Tuning a nanobody against a barstar domain protein

The surface this nanobody covers is largely helical, with aromatic and aliphatic side chains flanked by arginines, and it extends onto strands and a loop rich in acidic residues. It belongs to a barstar (barnase inhibitor) domain-containing protein from Bacillota. All structures and binding outcomes here are computed predictions, not measurements.

Target sequence: MNVKFSFDRVAVDRRGFTLEDVYRTIKNLFAAHGFPCISDDGVLAFEDKGHGDDFAVMWDIILSLLRSDWFLDCAASCVWEDENGVEDVLSQARETRRSVRQ

Starting nanobody: QVQLVESGGGLVQAGGSLRLSCAASGFTFSRSINAWFRRAPGKEREFVAAILISGRNTFYTDSVKGRFTISRDHAKNTVSLQMNSLRPEDTAVYYCATLSLLDAYTYWGQGTRVTVSA

Modelled complex:
Amino acid sequence: MNVKFSFDRVAVDRRGFTLEDVYRTIKNLFAAHGFPCISDDGVLAFEDKGHGDDFAVMWDIILSLLRSDWFLDCAASCVWEDENGVEDVLSQARETRRSVRQ
Amino acid sequence: QVQLVESGGGLVQAGGSLRLSCAASGFTFSRSINAWFRRAPGKEREFVAAILISGRNTFYTDSVKGRFTISRDHAKNTVSLQMNSLRPEDTAVYYCATLSLLDAYTYWGQGTRVTVSA
């Protein structure tokens, strides 16, 4: 299982960041829990280590990002992928919050 | 307020089956990730199974693959774990969890105890 991120350069620039700053922040969050970046060619990717608690740990990181205003402003995509399919996490989070507030 | 209530735990002999259920109040499961975790005596909590946002993706820890099945019933607003071919090492308190995309928090039930005797 893996999670992939991409960012909107215009939104990143508007907040006074660089893509390098954003990439480093995400990489550091995952690395702090032992998940090295496996791809950074315009899309950041992180995969599980085959440990039983990896699901819970990776999702704790994802949920913390979904609570962060800078991430919600700057993210273009957040996609969870496994052997059974793909989940568009960012779109679902945004749609869920919009639907409840109405 | 969000509440999760597990039921269906109990004592069962090895090779037997149990079905755990998790009922939710204060939200619906349709836009969340639903999972089961367990804690055996003297051990850390471990992941067991999850059903993702779309309901098409399910995950299982290796030790339960082929024996346990997670399912979600939107009409009843419940998540279930069917446990077959139970082994003594499945003995644990089982917790229902919901990973809410709405407020980006994980909600936990109080747990239901499963004891598998040899």
């Amino acid at each position: 299982m893996n999670v992939k991120f991409s960012f909107d350069r215009v939104a990143v620039d508007r907040r006074g960041f660089t893509l390098e700053d954003v990439y480093r922040t995400i990489k550091n969050l995952f690395a702090a829990h032992g998940f090295p970046c496996i791809s950074d060619d315009g899309v950041l990717a992180f995969e599980d280590k085959g440990h039983g608690d990896d699901f819970a740990v990776m999702w704790d990181i994802i949920l913390s990002l979904l609570r962060s205003d800078w991430f919600l402003d700057c993210a273009a995509s957040c996609v969870w992928e496994d052997e059974n399919g793909v989940e568009d996490v960012l779109s679902q989070a945004r749609e869920t919050r919009r639907s409840v507030r109405q | 307020q969000v509440q999760l209530v597990e039921s269906g735990g109990g004592l069962v002999q090895a090779g037997g089956s149990l079905r755990l259920s998790c009922a939710a109040s204060g939200f619906t499961f349709s836009r969340s990730i639903n999972a089961w975790f367990r804690r055996a005596p003297g051990k850390e909590r471990e992941f067991v199974a999850a059903i993702l946002i779309s309901g098409r993706n399910t995950f299982y820890t290796d030790s339960v693959k082929g024996r346990f099945t997670i399912s979600r019933d939107h009409a009843k607003n419940t998540v279930s774990l069917q446990m077959n071919s139970l082994r003594p090492e499945d003995t644990a308190v089982y917790y229902c969890a919901t990973l809410s995309l709405l407020d980006a928090y994980t909600y936990w039930g109080q747990g239901t105890r499963v004891t598998v005797s040899a």

Numbering runs sequentially along each chain and follows no antibody scheme. At the start, the binder's CDR2 loop lies along target W80 to E87, CDR3 reaches target R67 and R97, and residues from all three CDRs and the framework gather around target F55 and W59. Every mutation is in the binder, and each variant is built from and compared with the incumbent, the best design so far.

1. The first variant changes S to R at position 54 and N to D at position 57. The serine hydrogen-bonds to target E87, and the asparagine rests on target G85. Here the pair lowers predicted binding. Binder R54 only grazes target E87 and Q92, while D57 brings a negative charge near that same glutamate. Lost hydrogen bonds and charge repulsion are both plausible causes.

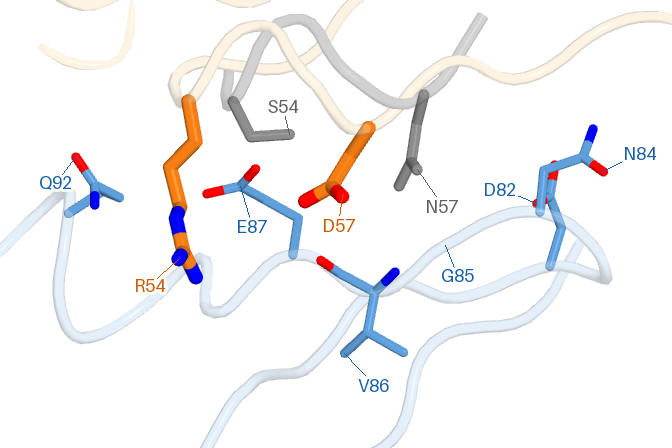
S to R at position 54 and N to D at position 57 near target G85 and E87, with old side chains gray, new ones orange and target residues blue. Each close-up shows one of several predicted models, with close polar atoms joined by dashes; some don't hold up in repeat predictions, and the text doesn't count them.

2. Next comes I to F at position 33, where the isoleucine lies against target F55 and W59. With this mutation, affinity for the target will probably decrease. No reliable pose emerges, so the new contacts are unknown, but a rigid ring may be too bulky beside the two target aromatics.

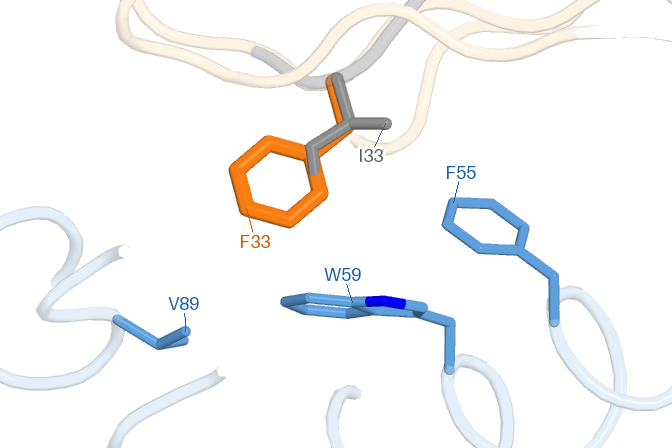
I to F at position 33, with target F55, W59 and V89.

3. This variant combines F to L at position 59 with L to E at position 99. Binder F59 touches target M1, F55, W80 and D82, and binder L99 touches target F55, W59 and L63. Taken together, the mutations appear to disfavor predicted binding strongly. The complex cannot be placed with confidence. A carboxylate on a hydrophobic patch is probably costly, although losing the aromatic ring may also matter.

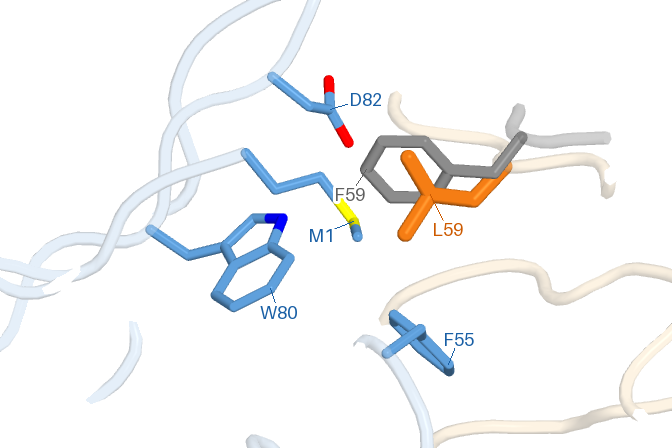
F to L at position 59, with target M1, F55, W80 and D82.

4. Three mutations come together: N to E at position 57, L to D at position 99 and Y to W at position 105. The old residues contact, respectively, target G85, the hydrophobic patch around target W59, and target R67. The set is predicted to disfavor complex formation severely, and it yields no dependable pose. An acid at position 99 is again a suspect, since burying a charge strips away its water, but its effect is not isolated.

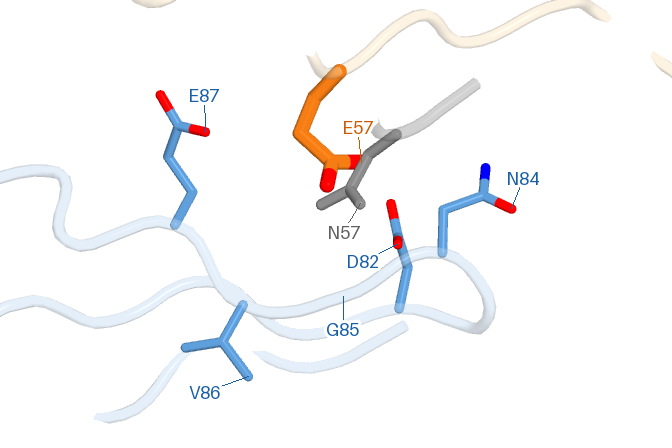
N to E at position 57, with target N84, G85 and E87.

5. The mutation is A to G at position 104. The alanine sits against target L63, L66 and R67 and makes a backbone hydrogen bond to that arginine. With glycine installed, the design is expected to prove a far superior binder, and it becomes the incumbent. The hydrogen bond survives without the side-chain packing. Elsewhere, binder L52 gains contact with target W80, and binder I53 with target E87. Perhaps the methyl group crowds the helix, or glycine permits a backbone shape that alanine resists.

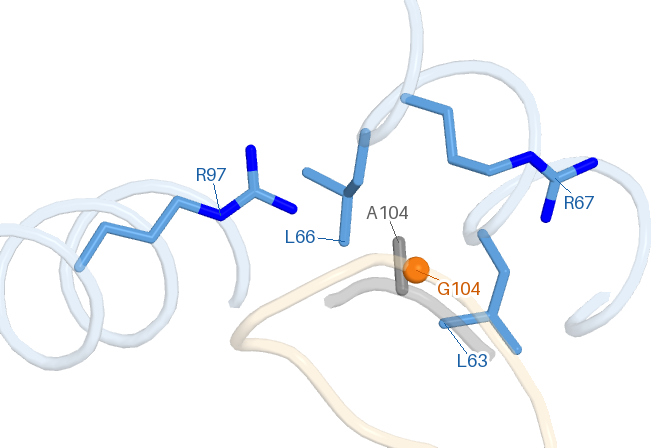
A to G at position 104, with target L63, L66, R67 and R97.

6. This variant carries R to H at position 31, L to D at position 99 and Y to E at position 105. The arginine forms a salt bridge with target E95, the leucine covers target W59 and L63, and the tyrosine leans on target R67. With these introduced, modelled affinity falls sharply, and no trustworthy pose remains. A third large loss with an acid at position 99 suggests that this site needs a nonpolar residue, though other mutations accompany it each time.

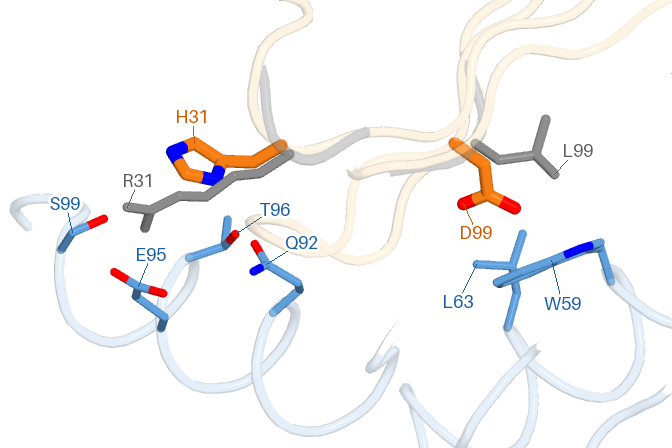
R to H at position 31 and L to D at position 99, laid onto the earlier design's pose, with target W59, L63 and E95.

7. The single change is N to S at position 57. In the incumbent, the asparagine touches target N84, G85 and E87 and hydrogen-bonds to the last. Here the mutation keeps predicted binding about steady, so the incumbent stays. The serine hydrogen-bonds to target D82 instead, apparently an even trade of one acidic partner for another.

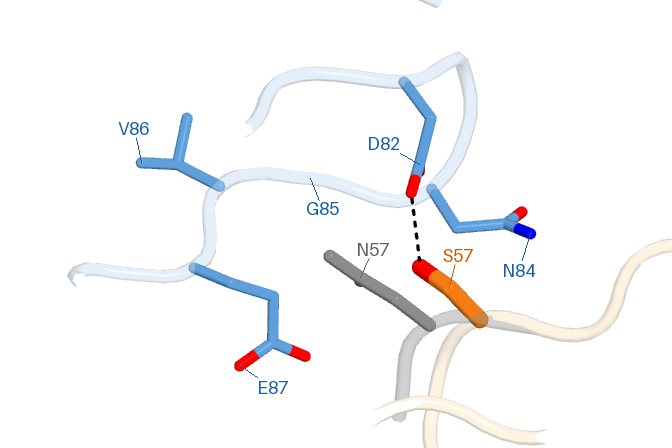
N to S at position 57, with target D82, N84, G85 and E87.

8. Now N to S at position 57 joins S to N at position 32 and I to P at position 33. Binder N57 bonds to target E87, binder S32 has no lasting contact, and binder I33 meets target F55 and W59. In this event, computed affinity increases, and all three mutations are carried forward. The proline rests on target W59, the new serine bonds to target D82, and position 32 still lacks a steady partner. Since the serine alone is neutral, the gain may come from reshaping CDR1, but the contacts do not single out a cause.

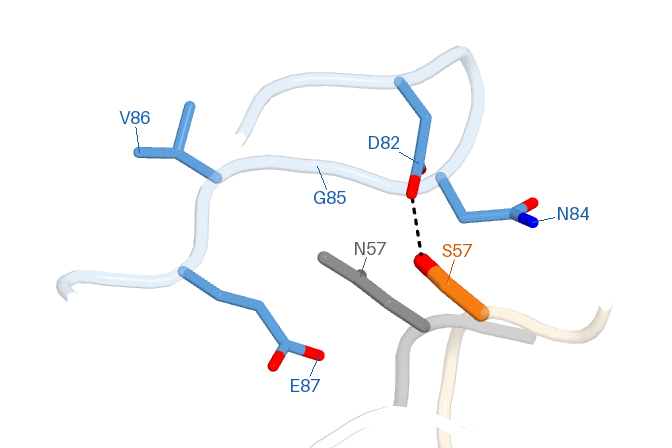
N to S at position 57, with target D82 and N84 to E87.

9. Consider D to P at position 103, where the aspartate only brushes target R67 and R97. Taken on its own, this mutation appears to disfavor modelled binding strongly. There is no reliable pose to inspect. Proline restricts the backbone and removes an amide hydrogen, so it may distort CDR3. Losing a negative charge near two arginines could also contribute.

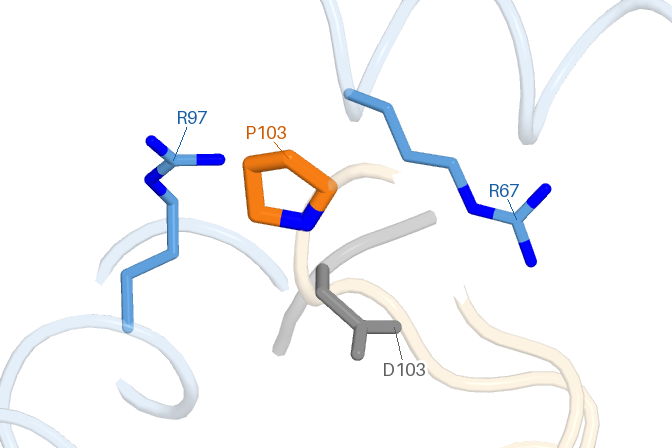
D to P at position 103, with target R67 and R97.

10. This variant pairs R to L at position 31 with D to M at position 103. Both old residues make only glancing contact, the arginine with target Q92, E95 and T96 and the aspartate with target R67 and R97. The pair is predicted to disfavor complex formation greatly. The leucine just reaches target T96, and the methionine target R67. Such faint contacts explain little, but each mutation removes a charge opposite to that of nearby target residues, so longer-range attraction may be lost.

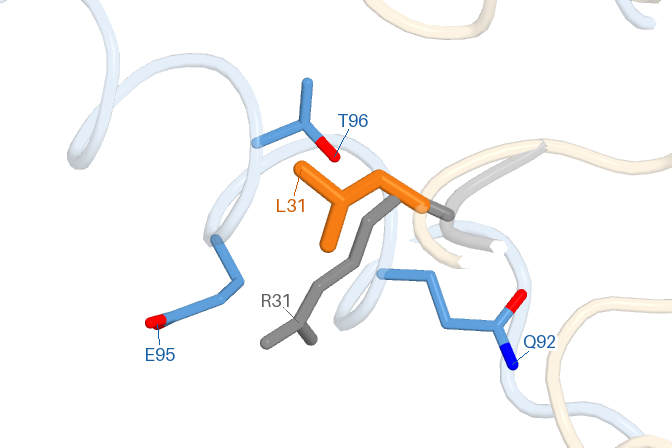
R to L at position 31, with target Q92, E95 and T96.

11. The mutations are A to M at position 50, F to W at position 59 and G to E at position 104. The alanine touches target F55, the phenylalanine touches target M1, F55, W80 and D82, and the glycine backbone bonds to target R67. With these installed, the design is expected to prove a far inferior binder. Its pose is uncertain. All three residues grow, so crowding at any of the sites could be responsible.

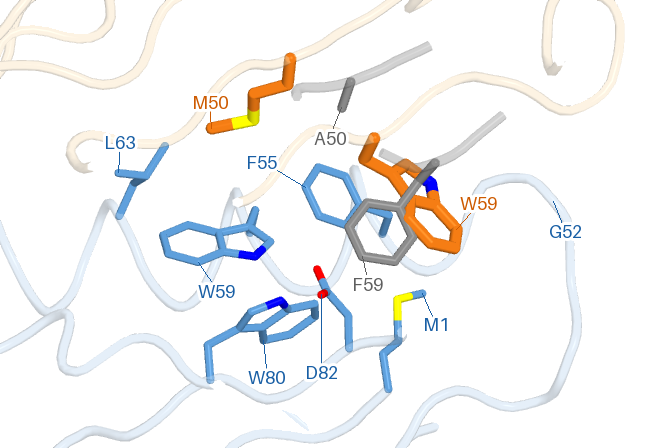
A to M at position 50 and F to W at position 59, with target M1, F55, W80 and D82.

12. Next is G to A at position 55, a CDR2 glycine that skims target E87. With alanine introduced, predicted affinity holds roughly steady, and the incumbent is retained. The alanine makes no persistent contact, and binder S54 loses a hydrogen bond to target E87. The position seems peripheral enough to tolerate a methyl group.

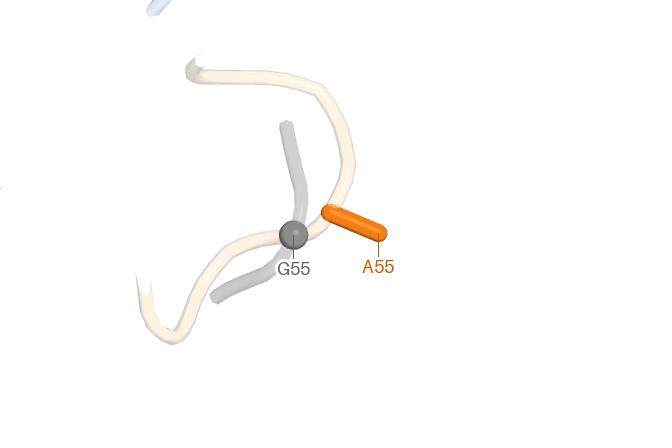
G to A at position 55, with no target residue close enough to be drawn.

13. This variant changes L to Y at position 52 and I to V at position 53. The leucine contacts target F55, W59, W80 and E87, while the isoleucine touches target Q92 and makes a backbone hydrogen bond to target E87. Here the pair raises predicted binding and enters the incumbent. Binder Y52 lies against target F55, W80, D82 and E87, hydrogen-bonding to W80 and D82, and the valine keeps the contact with target Q92. Binder A35 and F37 also gain contact with target F55, and binder R45 forms a salt bridge with target D53. A ring tipped with a hydroxyl plausibly suits this border between aromatic and acidic surface, although neither mutation is tested alone.

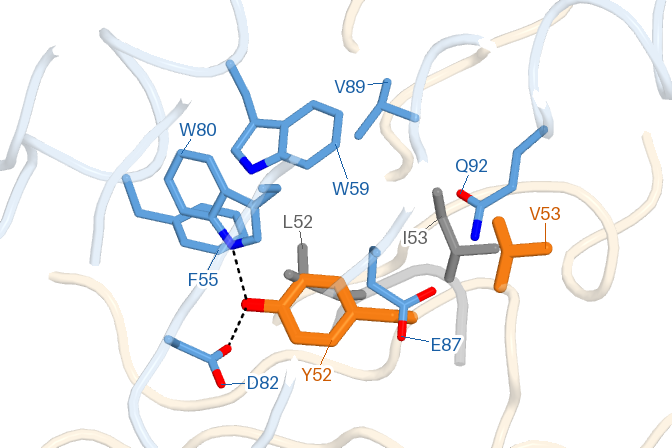
L to Y at position 52 and I to V at position 53, with target F55, W80, D82, E87 and Q92.

14. The mutation is A to F at position 35, where the alanine now touches target F55. In the event of this change, affinity is expected to decrease steeply. No credible pose is found. The likely reading is that a methyl group already fills the available space and a phenyl ring cannot fit.

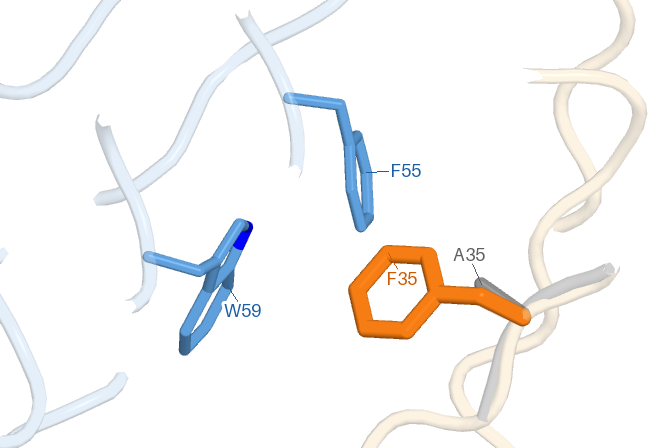
A to F at position 35, laid onto the earlier design's pose, with target F55 and W59.

15. Now take G to I at position 104, whose backbone hydrogen-bonds to target R67. On its own, this appears to disfavor computed binding heavily, leaving the pose unresolved. If even alanine is disfavored beside target L63 and L66, a larger, branched side chain probably fits worse still.

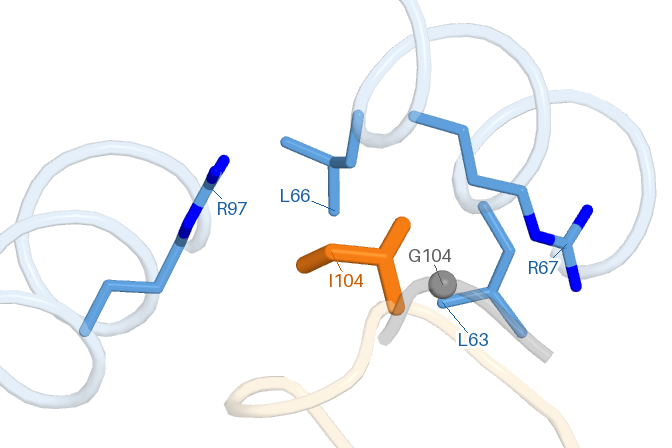
G to I at position 104, with target L63, L66, R67 and R97.

16. This variant combines R to Y at position 31 with L to W at position 101. The arginine grazes target E95 and T96, while the leucine rests on target Q92 and A93 and makes a backbone hydrogen bond to target R97. The pair likely disfavors complex formation, by a wide predicted margin. Yet the tryptophan keeps the leucine's contacts and adds target W59, L63, L66, V89 and T96, and the tyrosine gains a backbone hydrogen bond to target T96. Meanwhile binder A35 loses contact with target F55, and the salt bridge to target D53 disappears. The added bulk may shift the whole nanobody, so that a richer local contact comes with a poorer overall fit.

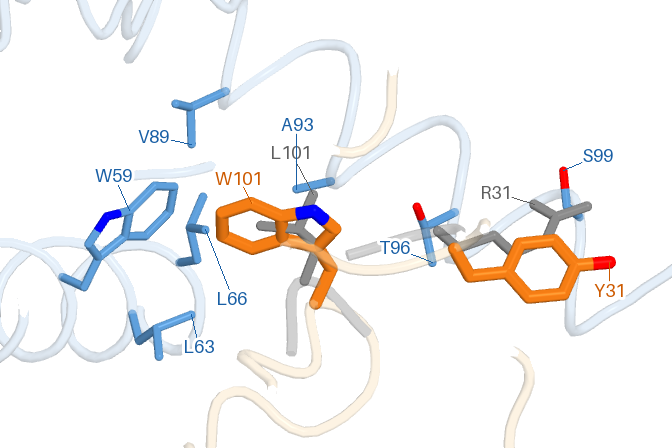
R to Y at position 31 and L to W at position 101, with target W59, L63, A93 and T96.

17. The changes are D to Y at position 103 and G to I at position 104. The aspartate lightly touches target R67 and R97, and the glycine bonds to the former through its backbone. With both installed, the design is predicted to be a far inferior binder, with no well-defined pose. The isoleucine alone already gives a large loss, so all that can be said of the tyrosine is that it offers no rescue.

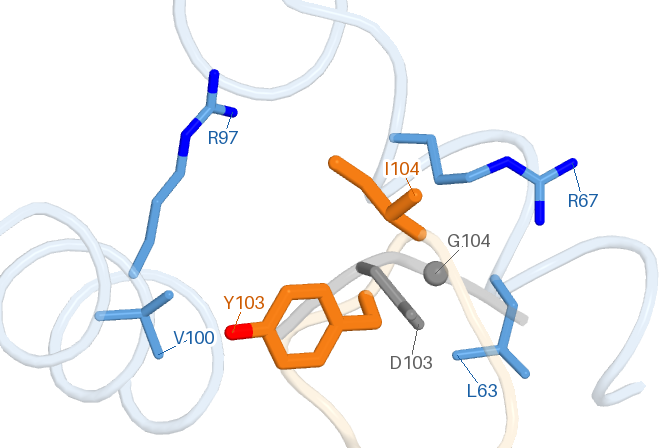
D to Y at position 103 and G to I at position 104, with target L63, R67, R97 and V100.

18. The mutation is G to V at position 104, again replacing the glycine that bonds to target R67. With valine introduced, modelled affinity falls a long way, and the complex has no reliable pose. Valine is smaller than isoleucine but also branches next to the backbone, consistent with a site that needs either minimal bulk or glycine's conformational freedom.

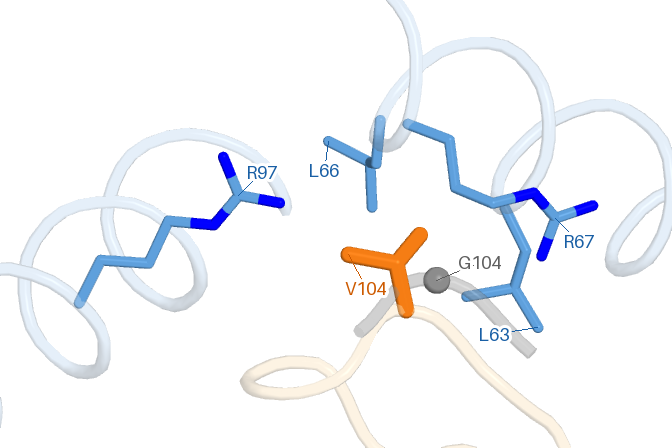
G to V at position 104, with target L63, L66, R67 and R97.

The best design overall is variant 13, which is predicted to bind far better than the start. It carries S to N at position 32, I to P at position 33, L to Y at position 52, I to V at position 53, N to S at position 57 and A to G at position 104.

Final nanobody: QVQLVESGGGLVQAGGSLRLSCAASGFTFSRNPNAWFRRAPGKEREFVAAIYVSGRSTFYTDSVKGRFTISRDHAKNTVSLQMNSLRPEDTAVYYCATLSLLDGYTYWGQGTRVTVSA

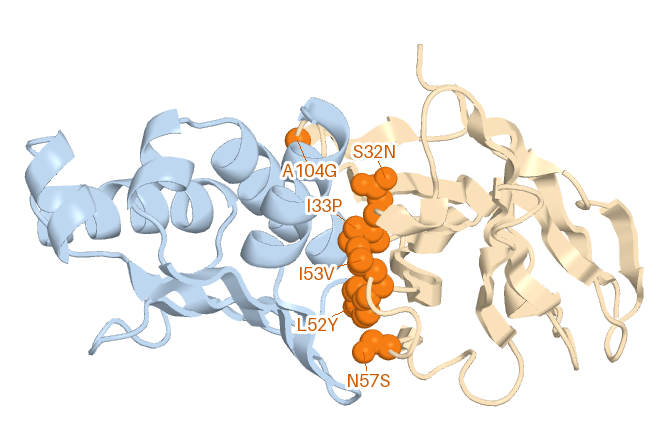
The whole final complex, with the target pale blue, the binder pale orange and side chains that differ from the start as orange spheres.

The predictions favor a closely fitted, nonpolar cover over target F55, W59 and L63, supplied by binder P33, A35, F37, F47, A50 and L99. Phenylalanine at position 33 or 35 is disfavored, as is every variant with an acid at position 99. Along target W80 to E87, they favor neutral hydrogen-bonding and aromatic residues: binder Y52 (tested together with V53), S54, serine or asparagine at position 57, and F59. Variants that put an acid at position 57, beside this already acidic surface, fare worse, though none tests it alone.

In CDR3, binder L101 and L102 lie along the target helix and make backbone hydrogen bonds to target R97, while binder G104 makes one to target R67. Variants that replace binder R31, L101 or D103 all fare poorly, so these are best retained. The clearest predicted preference is for glycine at position 104, where even alanine is costly and branched side chains are to be avoided.